The target is a DUF3244 domain-containing protein from Aequorivita.

Target sequence: MKKLLTLIAFLLVSFVYGQENNNTDYSSTISMEPSEVSSSALLNFEFSDASTIKYIISRNDIDVSTKEISKNEGLQMVKADFSFLENGTYEIRFLIDEVEVKKIAFRKI

Starting nanobody, numbered sequentially along the chain: QVQLVESGGGLVQAGGSLRLSCAASGFTSDDYQMAWYRQAPGKEREWVAAINIFFDTTKYADSVKGRFTISRDNAKNTVYLQMNSLKPEDTAVYYCYVYDDGHYWGQGTQVTVSA

A model of the two together, with the target as the first chain:
């Protein structure tokens, strides 16, 4: 009983600890290029875990688009088509498991 | 539907070279990435290299940078992996992968690097 409880606690701590680090790690592993976008941008997801990633594009705190990406294990690059956006300044926010893990400002030109 | 045809695997001595090919068909050209993954015995499958077809952007795992080169033939929807300076730790089944409104995998090609 005591060994099992200790093992479960260790596993839970390891999982939670990994989640905290993943927020920081995601910030350095998610990027978009270019920052001034005429039509499409490249989204880079440079982390190993398979994930469902949601991104939300907003302007002046108003959401204008939401998309999901089914990322496989390993690095993935995704073309994002922004041709439908009016010119202006936007934010793109990335969520994994409903937690915002990255926010990037960009301009549509 | 998406079809992936891999070729180029084989047995090679350490320090040697191989060129893998992956021909893909049946997808739209705007939204896909082609990638190589590998799986050694007793290990999890790992990503090796990728190319985004629209931006022509390439990325490499640290373990293969400077030795492997991913490239493509625009006319054929074919992606190549040129593998130089091969090491025994590169021994694995190499899989072609495409993301195009879904996940598509080739059947794999064996690469074996002998000492």

All structures and binding effects here are computed, and it would take experiments to confirm them.

The first round tries Y99->L in the binder's CDR3, where the tyrosine rests against target Q76. The change is predicted to hurt binding, so the starting design remains the template. Leucine still reaches Q76, but a salt bridge between binder R45 and target E73 disappears. The broader aromatic ring may seat the loop better.

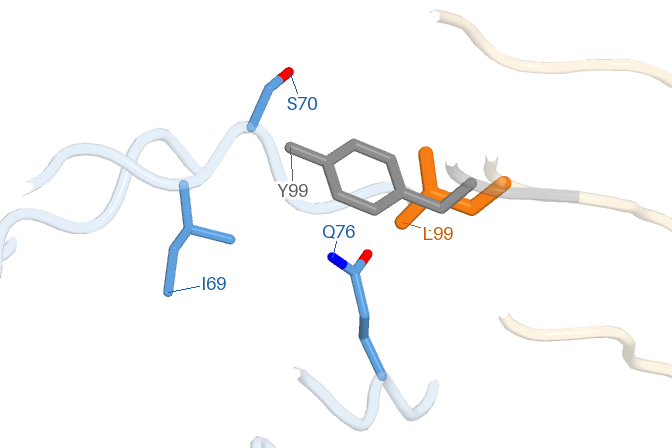
Y99->L near target I69, S70 and Q76, with the old side chain gray, the new one orange and target residues blue. Throughout, dashed lines are the polar contacts of just the one model drawn; only those that persist from model to model count as bonds in the text.

Next comes N52->E + F54->E + F55->W in CDR2. N52 touches target L42 and M77, F54 lies against K79, and F55 spans S40, A41, L42 and K79. Predicted call: binding drops sharply. No reliable binding pose emerges. Added charge and bulk may suit this largely nonpolar contact poorly, though no single change can be blamed.

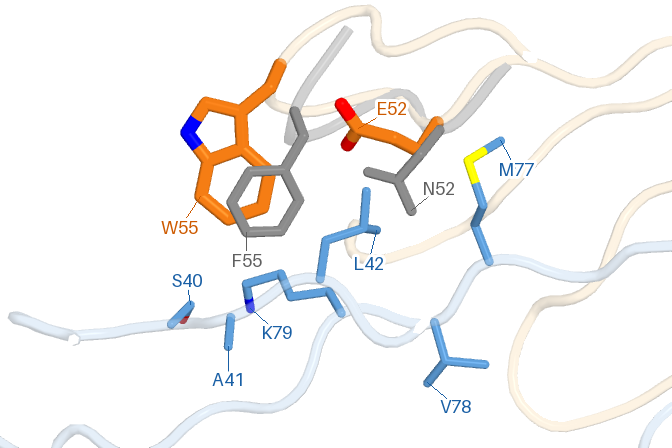
N52->E and F55->W, overlaid on the earlier pose, near target L42, M77 and K79.

D101->G removes a CDR3 side chain that has no steady contact with the target. In the model, this makes the binder stickier, and the variant becomes the template. Glycine makes no steady contact either, so the interface offers no direct explanation. Extra backbone freedom or the loss of a charge could be responsible.

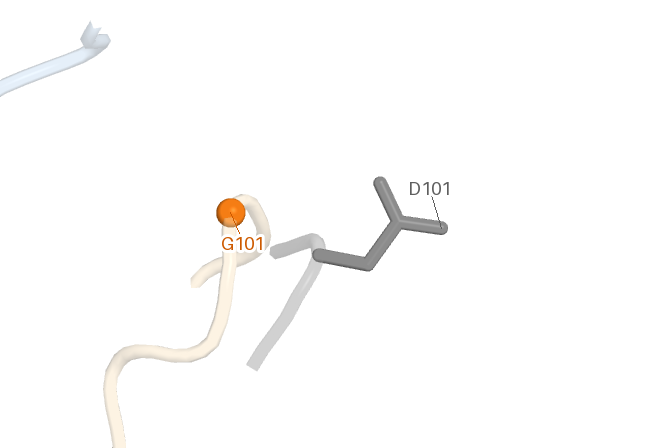
D101->G, with no target residue close enough to draw.

D31->T + Q33->A + Y99->R reaches into CDR1 and CDR3. D31 touches target K79, and Y99 lies on Q76 and V78. Q33 contacts Q76 and M77, hydrogen-bonding to the M77 backbone. With these changes, the template is expected to remain by far the better binder. The variant has no dependable pose. Alanine cannot supply glutamine's side-chain hydrogen bond, which is one plausible cost.

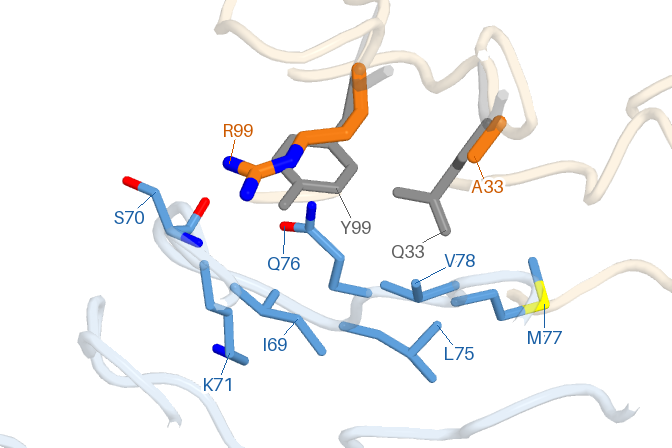
Q33->A and Y99->R, overlaid on the earlier pose, near target Q76, M77 and V78.

In N52->E + I53->G + G101->D, only N52 has steady contacts to begin with, at target L42 and M77. According to the structural model, the combination decreases binding. E52 keeps those neighbors, while binder F55 loses S40 and K79, and F54 picks up S40. Restoring D101 undoes an earlier gain and may account for part of the drop.

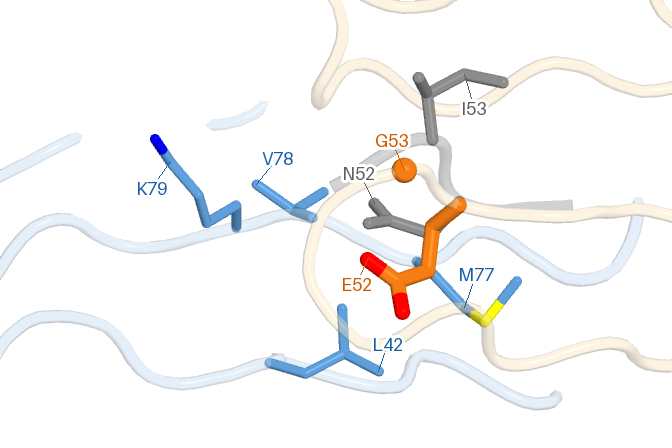
N52->E and I53->G near target L42, M77, V78 and K79.

The next round is I51->D + F54->I + Y99->F. I51 grazes target M77, F54 meets K79, and Y99 covers Q76 and V78. If these changes are made, predicted binding is much poorer. The model cannot place the variant with confidence. Position 51 usually faces a nanobody's core, so a charge there might unsettle CDR2.

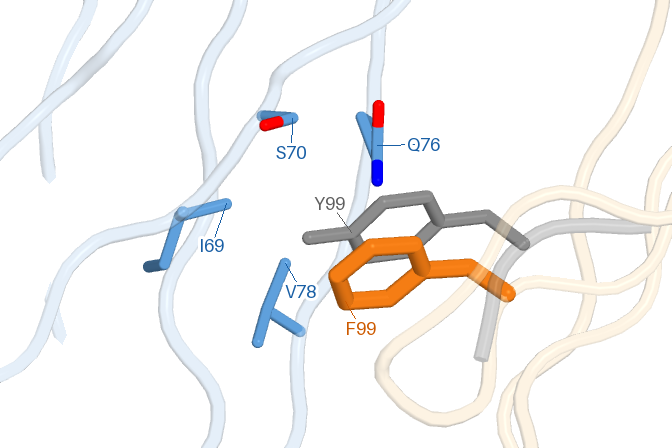
Y99->F near target I69, S70, Q76 and V78.

F54->I + F55->W + Y99->L alters the aromatic residues lying on target K79, on S40 through L42, and on Q76 and V78. The changes are predicted to hurt binding badly. Again there is no convincing pose. Y99->L was already unfavorable alone, and reshaping both phenylalanines may spoil the fit further.

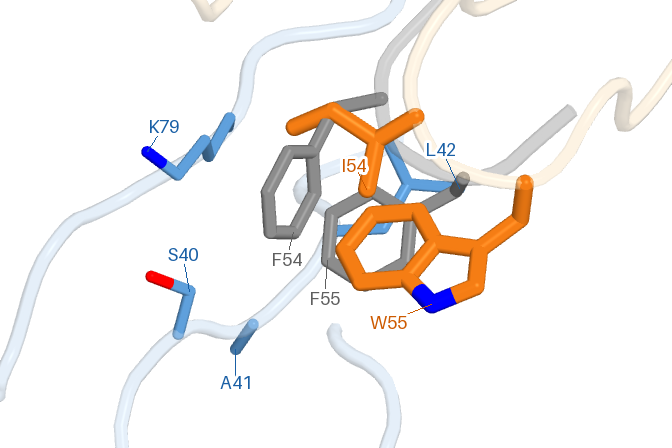
F54->I and F55->W, overlaid on the earlier pose, near target S40, A41, L42 and K79.

Now consider N52->H + T57->E + Y97->E. N52 and T57 both touch target L42 and M77, while Y97 in CDR3 rests on N72. Predicted call: binding improves, making this the template. H52 lies along M77, V78 and K79, and binder H103 trades a hydrogen bond with S70 for one with N72. E57 sits near the like-charged target E33, and E97 only brushes N72. The histidine therefore looks like the most plausible contributor, though it is not tested alone.

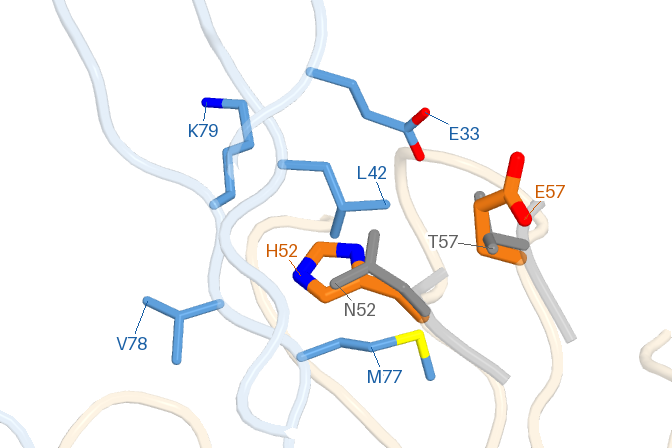
N52->H and T57->E near target E33, L42, M77, V78 and K79.

D31->Y + E97->Q + H103->Y follows. D31 now has a salt bridge to target K79, E97 skims N72, and H103 in CDR3 hydrogen-bonds to N72 and the S70 backbone. The modelled binder comes out far less sticky. Y31 touches K79 without pairing charges, and Q97 still skims N72. Y103 bonds to Q76 and the N72 backbone but leaves S70, while binder Q33 loses its packing on Q76 and M77. The new bonds apparently cannot make up for these losses.

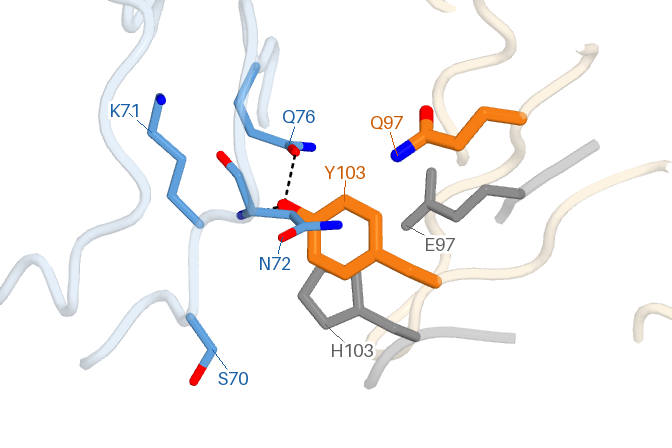
E97->Q and H103->Y near target S70, K71, N72 and Q76.

H52->N + E57->T + H103->N replaces the histidines on target M77 through K79 and on S70 and N72, along with the glutamate by L42 and E33. The template is expected to outperform this variant by a wide margin. N52 and T57 return to L42 and M77, but N103 keeps only a hydrogen bond to N72. The pose shifts, and binder Y99 loses I69 and S70, suggesting a loosened CDR3.

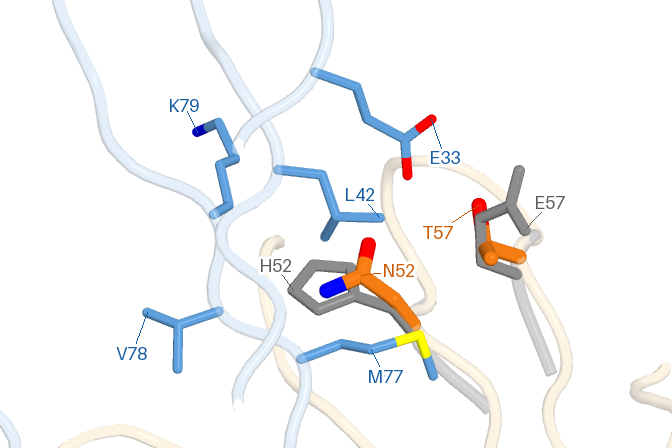
H52->N and E57->T near target E33, L42, M77 and K79.

With H52->F + D56->N + D100->N, the histidine along target M77 through K79 changes, as do two aspartates with no steady contacts. The structural model indicates a large decrease in binding. F52 keeps the histidine's partners and adds L42, and binder R45 pairs with target E73, although F55 loses S40. These contacts do little to explain so large a drop.

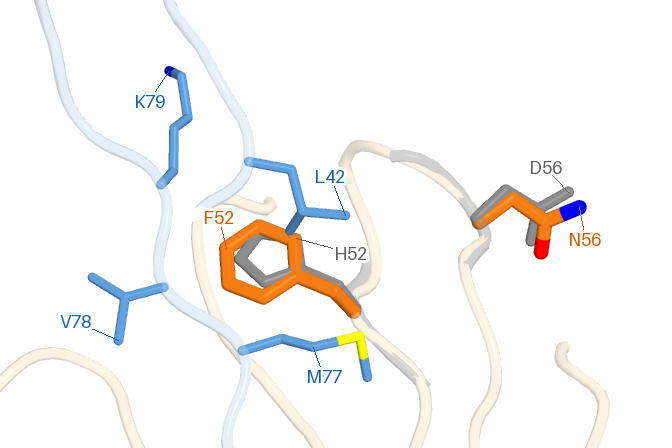
H52->F and D56->N near target L42, M77, V78 and K79.

H52->N + E97->Y + H103->N again swaps the histidines at target M77 through K79 and at S70 and N72, this time with the glutamate that grazes N72. Binding is expected to be much poorer. N52 bonds to the M77 backbone and Y97 settles on N72, but N103 makes only glancing contact, and binder Y99 loses I69 and S70. Both variants lacking the two histidines fare badly, hinting that at least one ring matters.

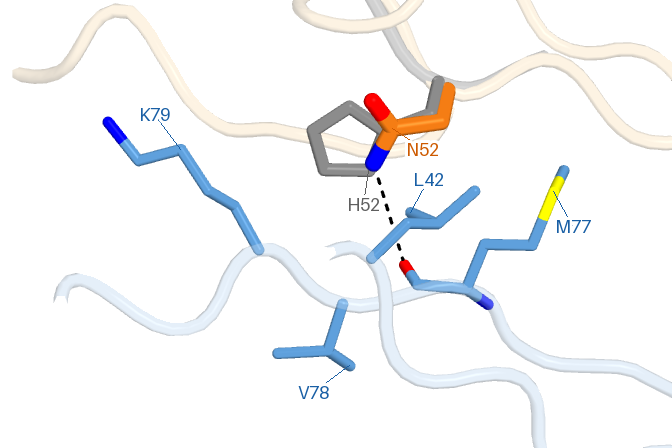
H52->N near target L42, M77, V78 and K79.

K59->T changes a CDR2 lysine that forms a salt bridge with target E46 and lies across L75 and M77. The change is predicted to hurt binding. Threonine retains only M77, and binder F55 loses S40. Lysine probably works by combining a long nonpolar stem with a positive tip that reaches the glutamate.

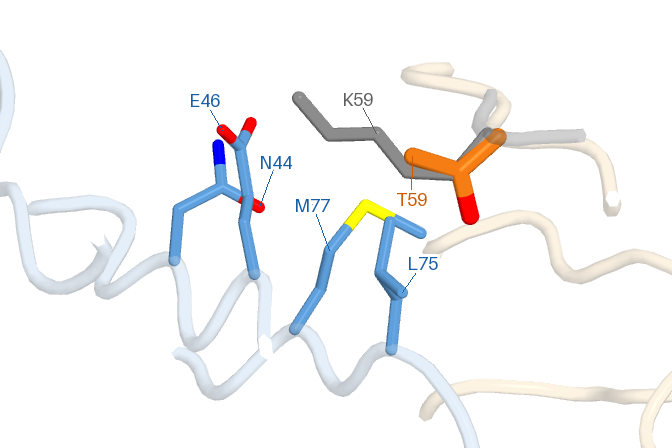
K59->T near target N44, E46, L75 and M77.

Then comes D31->Y + F55->W + Y99->L. D31 pairs with target K79, F55 covers S40 through L42 and K79, and Y99 touches I69, S70 and Q76, bonding to the S70 backbone. Predicted call: binding falls steeply. No trustworthy pose is found. Every variant containing W55 has lacked one, although tryptophan has always arrived with other changes.

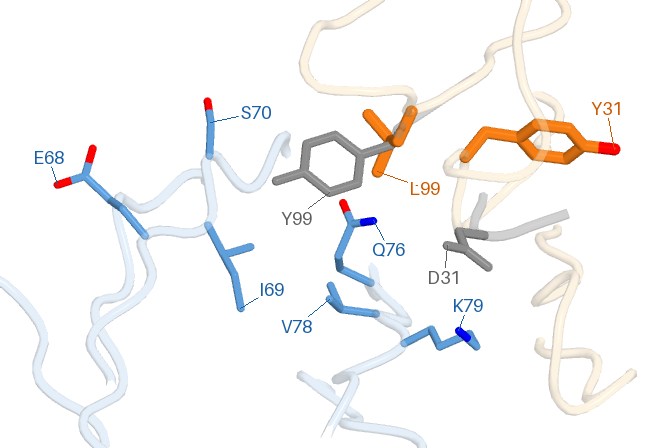
D31->Y and Y99->L, overlaid on the earlier pose, near target I69, S70, Q76 and K79.

Y32->I + E57->T + E97->Y changes a CDR1 tyrosine with no steady contact, the glutamate by target L42 and E33, and the glutamate brushing N72. The modelled binder becomes stickier and takes over as the template. T57 touches L42 and M77 without the charge conflict, and Y97 rests on N72 and bonds to Q76. Binder D30 gains a salt bridge to K79, while H52 lets go of V78 and K79. I32 has no steady contact, so any contribution from it is probably indirect.

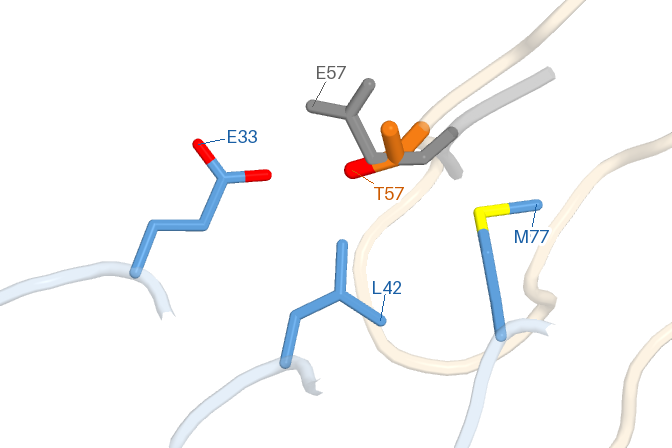
E57->T near target E33, L42 and M77.

In I51->Y + Y97->H + H103->R, I51 starts out grazing target M77, Y97 engages N72 and Q76, and H103 lies along S70 through N72, bonding to S70. The template is expected to remain the better binder. Y51 still only grazes M77, and H97 has no steady contact. R103 touches N72 and bonds to Q76 but gives up S70. Binder Y37 and W47 also lose contacts with N72 and G74, suggesting a weaker hold on this target loop.

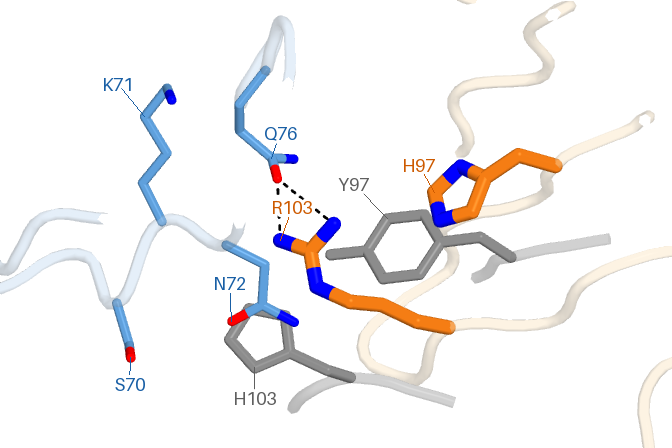
Y97->H and H103->R near target S70, K71, N72 and Q76.

The best design overall carries Y32->I + N52->H + D101->G. It is predicted to bind far better than the start, with a confidently modelled interface.

Final sequence: QVQLVESGGGLVQAGGSLRLSCAASGFTSDDIQMAWYRQAPGKEREWVAAIHIFFDTTKYADSVKGRFTISRDNAKNTVYLQMNSLKPEDTAVYYCYVYDGGHYWGQGTQVTVSA

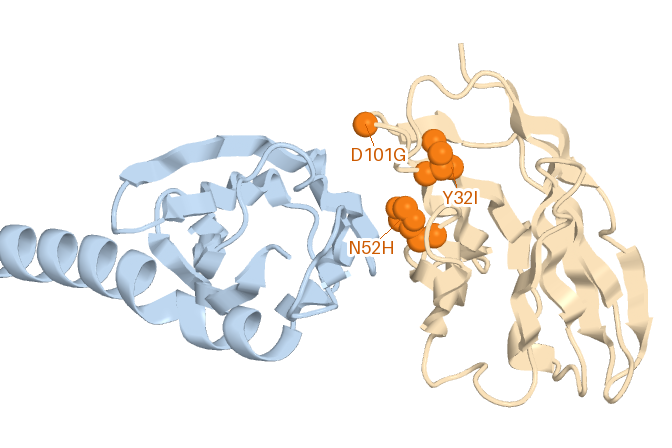
The final complex, with the target pale blue, the binder pale orange and side chains that differ from the start as orange spheres.

The predictions favor a binder that covers target L42 and M77 with uncharged side chains: H52, F55 and T57. Target K79 is met by F54 and F55, with the acidic D30 and D31 alongside. Binder Q33 supplies hydrogen bonds to the backbone of target L75 and M77, and the long, positive K59 reaches target E46. Along target S70 through Q76, the favored partners are rings, most of them able to hydrogen-bond: Y97, Y99 and H103 from CDR3, plus framework Y37 and W47. Glycine is preferred to aspartate at binder position 101.

The clearest things to avoid are leucine at binder position 99 and threonine at 59, each predicted to weaken binding on its own. Tryptophan at 55, replacements for D31, F54 or H103, and an acid near target E33 also look unpromising, though that evidence comes only from combined changes.